Side-chain replacements in an antibody Fv against sulfurtransferase TusA

The target was the sulfurtransferase TusA: MTTTKLDLTGLKCPLPALKTRKALKSVTPGDFLEVHCTDPLSVIDIPNLIRETGDKVEITERSDARIVFLIEKTNGTIDKSNNASPRT

The starting Fv, numbered sequentially along each chain, was: VH: EVQLVQSGAEVKKPGASVKVSCKASGYTSRILDIHWVRQAPGQGLEWIGYIVGAIGKTTYRRKFQGRVTMTADTSTSTVYMELSSLRSEDTAVYYCARPGVWISLLGQLHYWGQGTLVTVSS VL: DVQVTQSPSSLSASVGDRVTITCRSSQSLDSFFGFPGLSWYLHKPGKAPQLLIYEASNRASGVPDRFSGSGSGTDFTLTISSLQPEDFATYYCQQHLNNVGTFGQGTKVEIK

Co-folded model of the target and the binder:
Amino acid sequence: MTTTKLDLTGLKCPLPALKTRKALKSVTPGDFLEVHCTDPLSVIDIPNLIRETGDKVEITERSDARIVFLIEKTNGTIDKSNNASPRT
Amino acid sequence: EVQLVQSGAEVKKPGASVKVSCKASGYTSRILDIHWVRQAPGQGLEWIGYIVGAIGKTTYRRKFQGRVTMTADTSTSTVYMELSSLRSEDTAVYYCARPGVWISLLGQLHYWGQGTLVTVSS
Amino acid sequence: DVQVTQSPSSLSASVGDRVTITCRSSQSLDSFFGFPGLSWYLHKPGKAPQLLIYEASNRASGVPDRFSGSGSGTDFTLTISSLQPEDFATYYCQQHLNNVGTFGQGTKVEIK
Repeated sequence: MTTTKLDLTGLKCPLPALKTRKALKSVTPGDFLEVHCTDPLSVIDIPNLIRETGDKVEITERSDARIVFLIEKTNGTIDKSNNASPRT
Repeated sequence: EVQLVQSGAEVKKPGASVKVSCKASGYTSRILDIHWVRQAPGQGLEWIGYIVGAIGKTTYRRKFQGRVTMTADTSTSTVYMELSSLRSEDTAVYYCARPGVWISLLGQLHYWGQGTLVTVSS
Repeated sequence: DVQVTQSPSSLSASVGDRVTITCRSSQSLDSFFGFPGLSWYLHKPGKAPQLLIYEASNRASGVPDRFSGSGSGTDFTLTISSLQPEDFATYYCQQHLNNVGTFGQGTKVEIK
């Protein structure tokens, strides 16, 4: 089990989602990608990206102007109830 | 659907340690973000800390720093909380809890275990 | 540490009453990411706590619409529009700013 860290602090839309998508291509199923963001839009963009990829995501840290997403790379099984839209 | 099942009640003497388990099922993410909360008799809820099981990240309330250790076994979806140097005031019901997937923007505890009574007496 | 204080500590009410409980934080709970770090719970003896409201005003799944939350910054309110027999319990607010959770001391709602 391996966790790759991706520091996207200081980056703004659309870069956090684009770089997260690229990084996920290199993550083996069963491993994790830990993404660090400071863009307020990331709370929408990252979960929406992960809904498209079928992986799993949780927010595991929020401090001051930083938020951390932990993404579990899956083997392609999609659980729609876990990835339902968070905001309208 | 999501269930958190805790280990059974414990009776301990002052100075001993206790280790309470919390097994998650019905939601199979191996991220395993679990918080611990206790309630002593006649007292309110007291947050102890949390662990992100997948990466072993822990955060403890300052009051418990040095006495509490949280660990995880992601292969069994189980988290453990160990509290050492027990005192009578540590007598409480201990709960594990976790955020919901889309309301987990930090610490909103949607799913709760059944609680584990820990009694510390001579 | 961020402190949260509830008011009142207890109250007596009848079925059908409107009940209001307040929570005051020692620091602003506004989030840079737009979501206040304040939740409300119901707790009955012998049962696990139940999440009622998250992010100050959002009702958790399965929670009746008589429960509502409001507020921002340092002042927050839980309102029960028409108290039901199952609502006699202890209510807690919880702040979770910067990864540290702190509960208020609780408000016990008793039958009059």

All structures and binding effects described here were predicted by computation, and none was measured.

The first trial, heavy D33T/A54P with light F32S, gave a far better predicted binder. Heavy Asp33 had sat near the like charge of target Glu58, whereas Thr33 hydrogen-bonded to it, plausibly relieving a repulsion. Heavy Pro54 kept alanine's contact with target Phe32. Light residue 32 exchanged packing on target Pro40 and Ala65 for a hydrogen bond to the Asp64 backbone. The contributions could not be separated, and all three replacements entered the parent sequence.

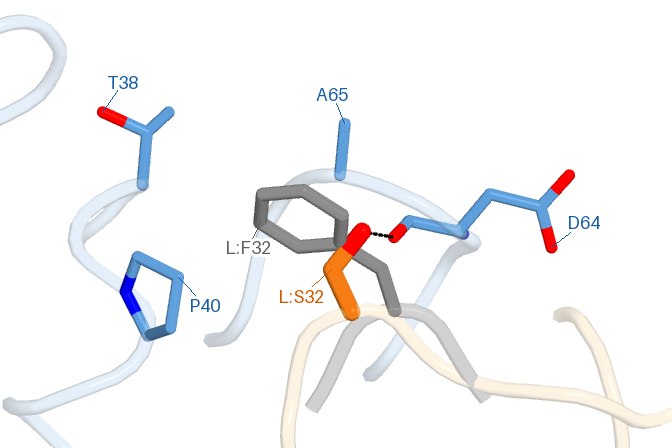
Light F32S is shown near target Thr38, Pro40, Asp64 and Ala65, with the old side chain gray, the new one orange and target residues blue. Throughout, dashed lines are the polar contacts of just the one model drawn; a bond that most other predictions lack is treated as absent in the text.

In the second trial, heavy S29P was predicted to diminish binding. Ser29 had rested against target Lys56 and hydrogen-bonded to Glu72, while proline, lacking a hydroxyl, only grazed them. That loss may have outweighed new salt bridges elsewhere, and serine was retained.

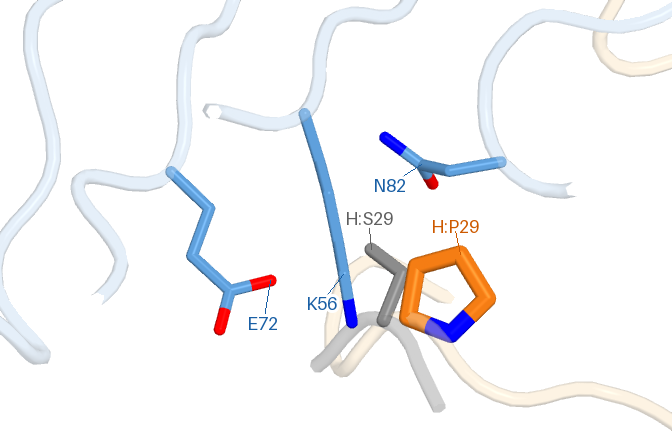
Heavy S29P is shown with target Lys56, Glu72 and Asn82.

Heavy Y50H/P54W, tried next, scored far below the parent sequence. His50 lost tyrosine's hydrogen bond to the target Thr60 backbone. Trp54 reached target Met1 as well as Phe32, but neighboring heavy Ile55 left target Leu70. Either the missing bond or the added bulk could have been responsible.

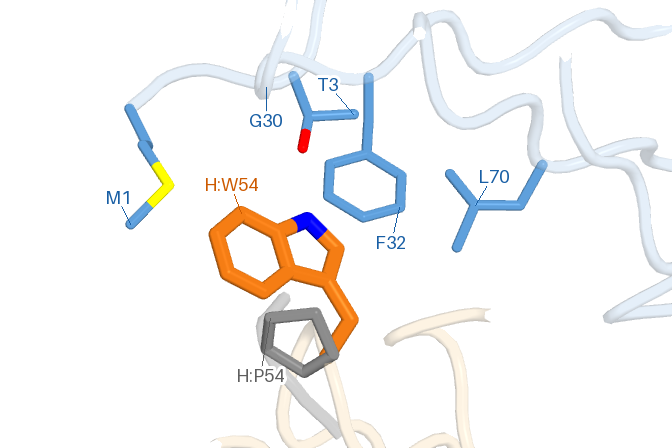
Heavy P54W is shown with target Met1, Phe32 and Leu70.

With heavy T33Y and light N98E, predicted binding was much weaker. Heavy Tyr33 lay against target Glu58 and Thr60 without threonine's hydrogen bond. Light Glu98 lost asparagine's packing on target Ser63 and its main-chain hydrogen bond to Arg62. Both sites thus gave up polar contacts, which the new aromatic packing apparently could not replace.

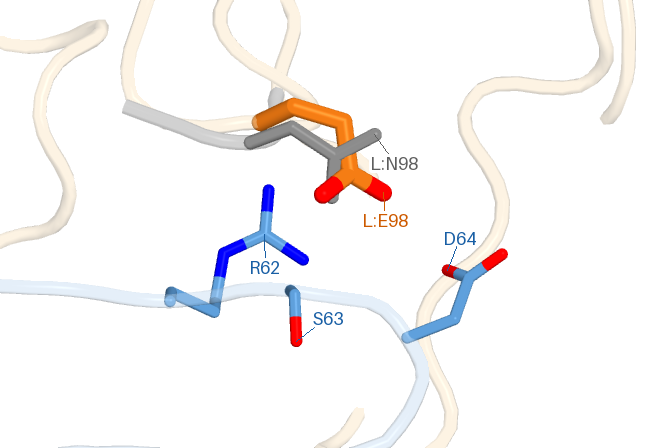
Light N98E is shown with target Arg62, Ser63 and Asp64.

The fifth trial, heavy R98L/L106E, was predicted to be strongly deleterious. Glu106 formed a salt bridge with target Arg62, where leucine had packed, but Leu98 lost arginine's salt bridge to target Glu58. The Glu58 pairing may have been the more valuable, or a charge at heavy position 106 may have been costly to desolvate.

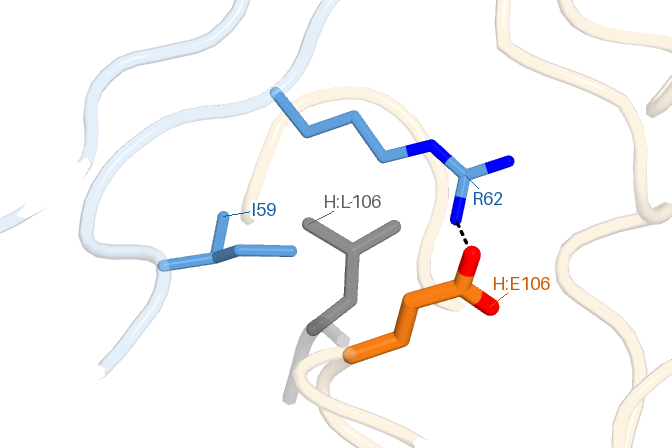
Heavy L106E is shown with target Ile59 and Arg62.

Heavy I55T with light H96F was predicted to boost binding, and both joined the parent sequence. Heavy Thr55 touched target Leu70 as isoleucine had, and heavy Pro54 now did so too. Light His96 had only brushed target Arg62, and Phe96 made no stable contact. Light Ser32 also lost its bond to target Asp64, so the contacts did not clearly explain the gain.

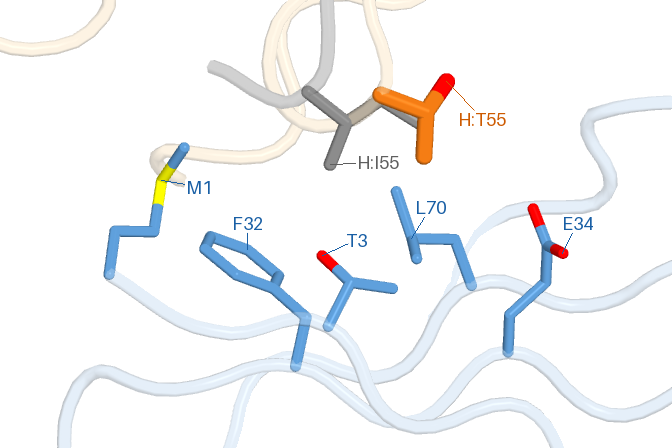
Heavy I55T is shown with target Thr3, Glu34 and Leu70.

In the seventh trial, heavy L106P made predicted binding stronger and was carried forward. In this parent, leucine lay along target Ile59, Thr60 and Glu61, and proline extended the contact to Arg62. Heavy Leu105 and light Ser31 also engaged that arginine, and the heavy Pro54 backbone bonded to target Thr3, although heavy Thr55 left target Leu70. Proline's restricted backbone may have held the CDR-H3 loop in a shape suited to this target strand.

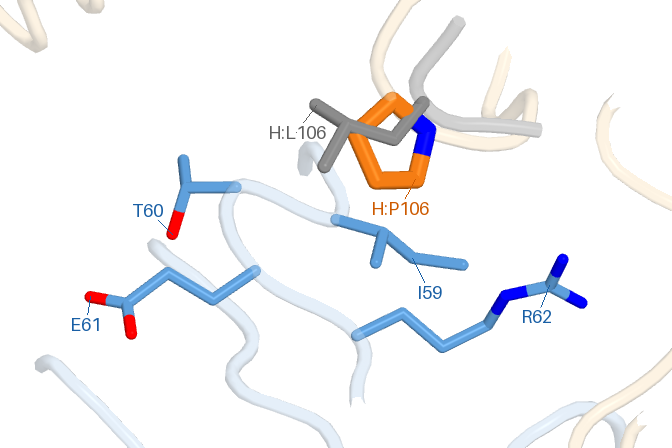
Heavy L106P is shown with target Ile59, Thr60, Glu61 and Arg62.

Heavy P54V was predicted to be neutral, and proline stayed. Valine kept the contact with target Phe32 and added Met1, while losing Leu70 and the hydrogen bond to Thr3. One small nonpolar residue could apparently stand in for another, and the Thr3 bond seemed dispensable.

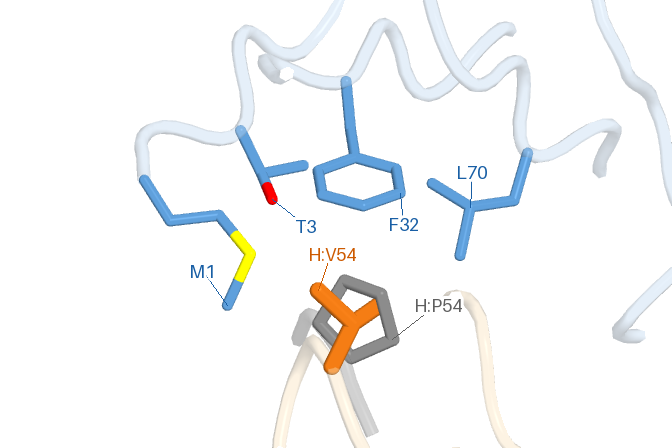
Heavy P54V is shown with target Met1, Thr3, Phe32 and Leu70.

Combining heavy L105N/P106Q with light S32F produced a much poorer predicted binder. Heavy Asn105 and Gln106 hydrogen-bonded to target Glu58 and Arg62, respectively, but proline's packing along Ile59 to Glu61 disappeared. Light Ser31 and Phe35 lost their bonds to target Arg62, while light Phe32 touched target Pro40 as serine had. The new polar contacts probably failed to repay the disrupted fit.

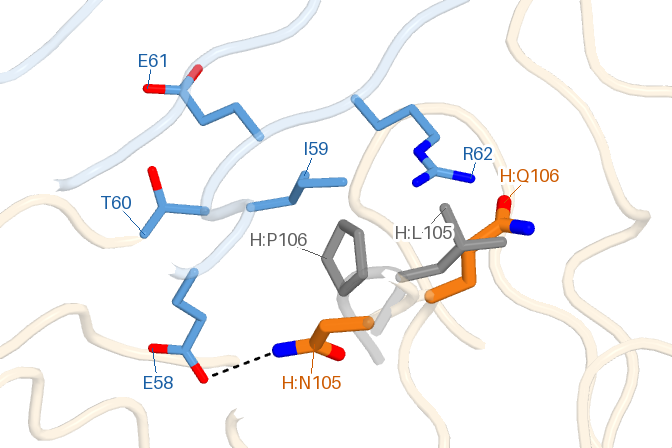
Heavy L105N/P106Q is shown with target Glu58 through Arg62.

The tenth trial, heavy I31V with light Y54A, scored about level with the parent sequence and was not adopted. The shorter heavy Val31 still met target Glu58 and Leu70 but no longer reached Phe32, Val57 or Glu72. Light Tyr54, a framework residue, had only skimmed target Pro86 and Arg87, and alanine made no lasting contact. Some trimming therefore seemed tolerable.

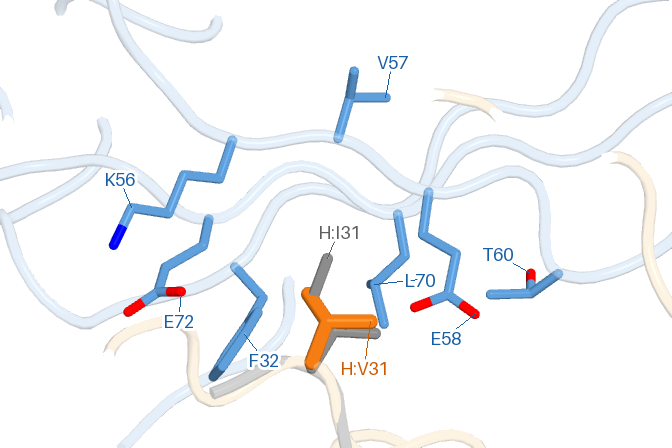
Heavy I31V is shown with target Phe32, Val57, Glu58, Leu70 and Glu72.

Heavy S29K/T55N/S104R was predicted to diminish binding greatly. Lys29 lost serine's hydrogen bond to target Glu72 and brought a positive charge near target Lys56. Asn55 gained a hydrogen bond to target Glu34, and Arg104, like serine, hardly touched target Ile59. The salt bridge from light Glu55 to target Arg87 also broke. The loss at heavy position 29 echoed S29P, though its share here was uncertain.

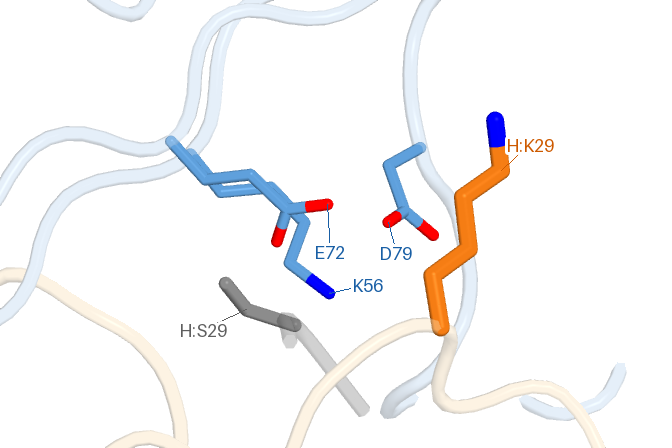
Heavy S29K is shown with target Lys56, Glu72 and Asp79, with the old binder superimposed on the new pose.

Predicted binding was far weaker with heavy P54L and light S31E/F35E. Heavy Leu54 kept its nonpolar contacts and added target Met1, but lost the Thr3 bond, as the neutral valine had. Light Glu31 formed a salt bridge with target Arg62, and light Glu35 preserved the backbone bond to it. Placing two carboxylates close together may have been costly, as may the accompanying loss of the bond from heavy Ser29 to target Glu72.

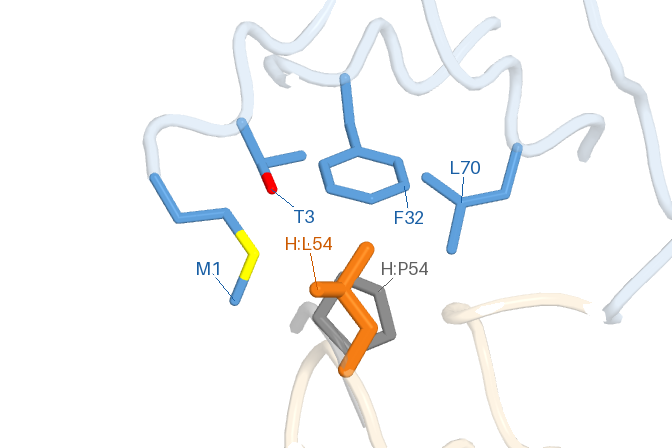
Heavy P54L is shown with target Met1, Thr3, Phe32 and Leu70.

The thirteenth trial, heavy R30Y with light P36W/E55W, scored far below the parent sequence. Heavy Tyr30 packed against target Met1, Phe32 and Glu72 but lacked arginine's salt bridge to Glu72 and its bond to the Gly30 backbone. Neither light tryptophan settled against the target, whereas light Glu55 had paired with target Arg87. Removing complementary charges was a likely cause.

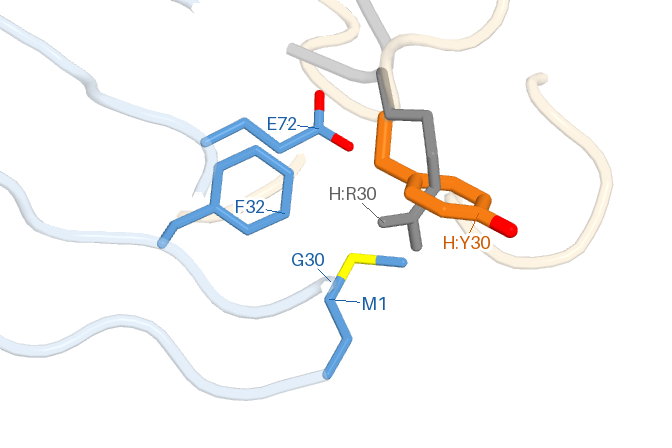
Heavy R30Y is shown with target Met1, Gly30, Phe32 and Glu72.

Heavy L105Y with light N99H was predicted to be highly deleterious. Heavy Tyr105 lost most of leucine's contact with target Arg62. Light His99 stayed against target Glu61 without asparagine's bond to the Arg62 backbone. Links from light Asn98 to target Asp64 and light Glu55 to target Arg87 also vanished, suggesting a wider disturbance.

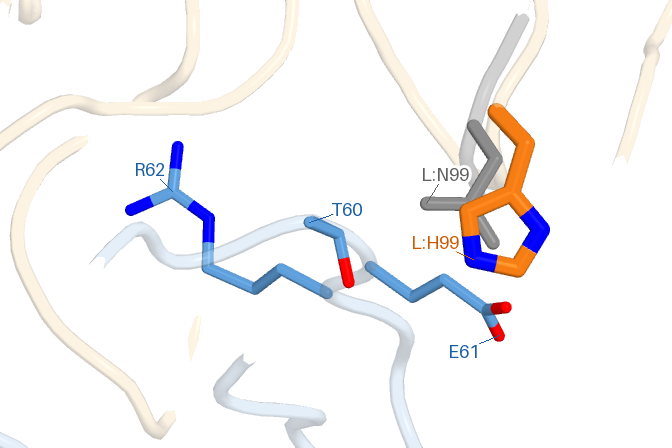
Light N99H is shown with target Thr60, Glu61 and Arg62.

Light S31R gave a poorer predicted binder. Arginine formed a salt bridge with target Asp64 but lay against target Arg62, to which serine had hydrogen-bonded. The lost bond and the closeness of like charges probably outweighed the new pairing.

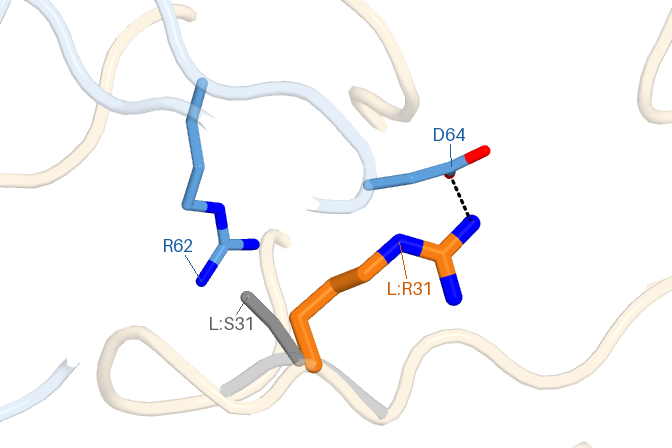
Light S31R is shown with target Arg62 and Asp64.

The best design was therefore the parent sequence from the seventh trial, carrying heavy D33T/A54P/I55T/L106P and light F32S/H96F. It was a far better predicted binder than the starting Fv, and its interface was modelled with confidence.

Its sequence was: VH: EVQLVQSGAEVKKPGASVKVSCKASGYTSRILTIHWVRQAPGQGLEWIGYIVGPTGKTTYRRKFQGRVTMTADTSTSTVYMELSSLRSEDTAVYYCARPGVWISLPGQLHYWGQGTLVTVSS VL: DVQVTQSPSSLSASVGDRVTITCRSSQSLDSSFGFPGLSWYLHKPGKAPQLLIYEASNRASGVPDRFSGSGSGTDFTLTISSLQPEDFATYYCQQFLNNVGTFGQGTKVEIK

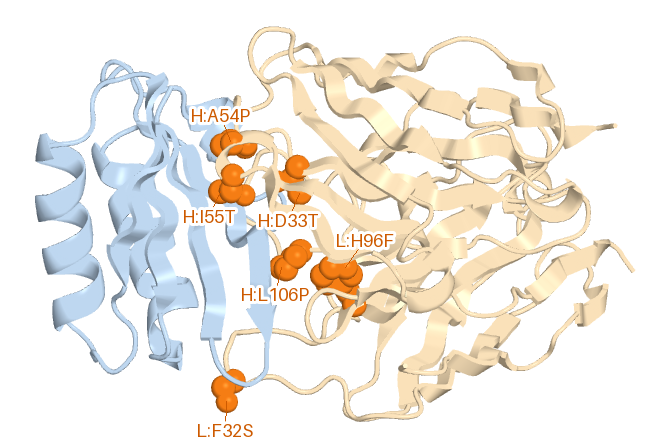
The final complex is shown with the target pale blue, the binder pale orange and side chains that differ from the start as orange spheres.

Overall, the predictions favored a binder that followed the target strand from Val57 to Ser63 and complemented the surrounding charges. Target Glu58 was met by a small hydrogen-bonding residue at heavy 33 and arginine at heavy 98, target Glu72 by heavy Ser29 and Arg30, and target Arg87 by light Glu55. Heavy Tyr50 and light Asn98 and Asn99 supplied hydrogen bonds to the target backbone. Around target Arg62, the favored residues were proline at heavy 106, leucine at heavy 105 and serine at light 31. Further packing came from aliphatic heavy Ile31 and a small nonpolar residue at heavy 54, and from heavy Trp102, heavy Ile103 and light Phe33, these last three never varied.

The predictions disfavored proline at heavy 29 and arginine at light 31. Less directly, because the replacements came in groups, they argued against an acid beside target Glu58, polar residues at heavy 106, and bulky side chains that sacrificed existing hydrogen bonds or salt bridges. A new salt bridge was not in itself enough to strengthen predicted binding.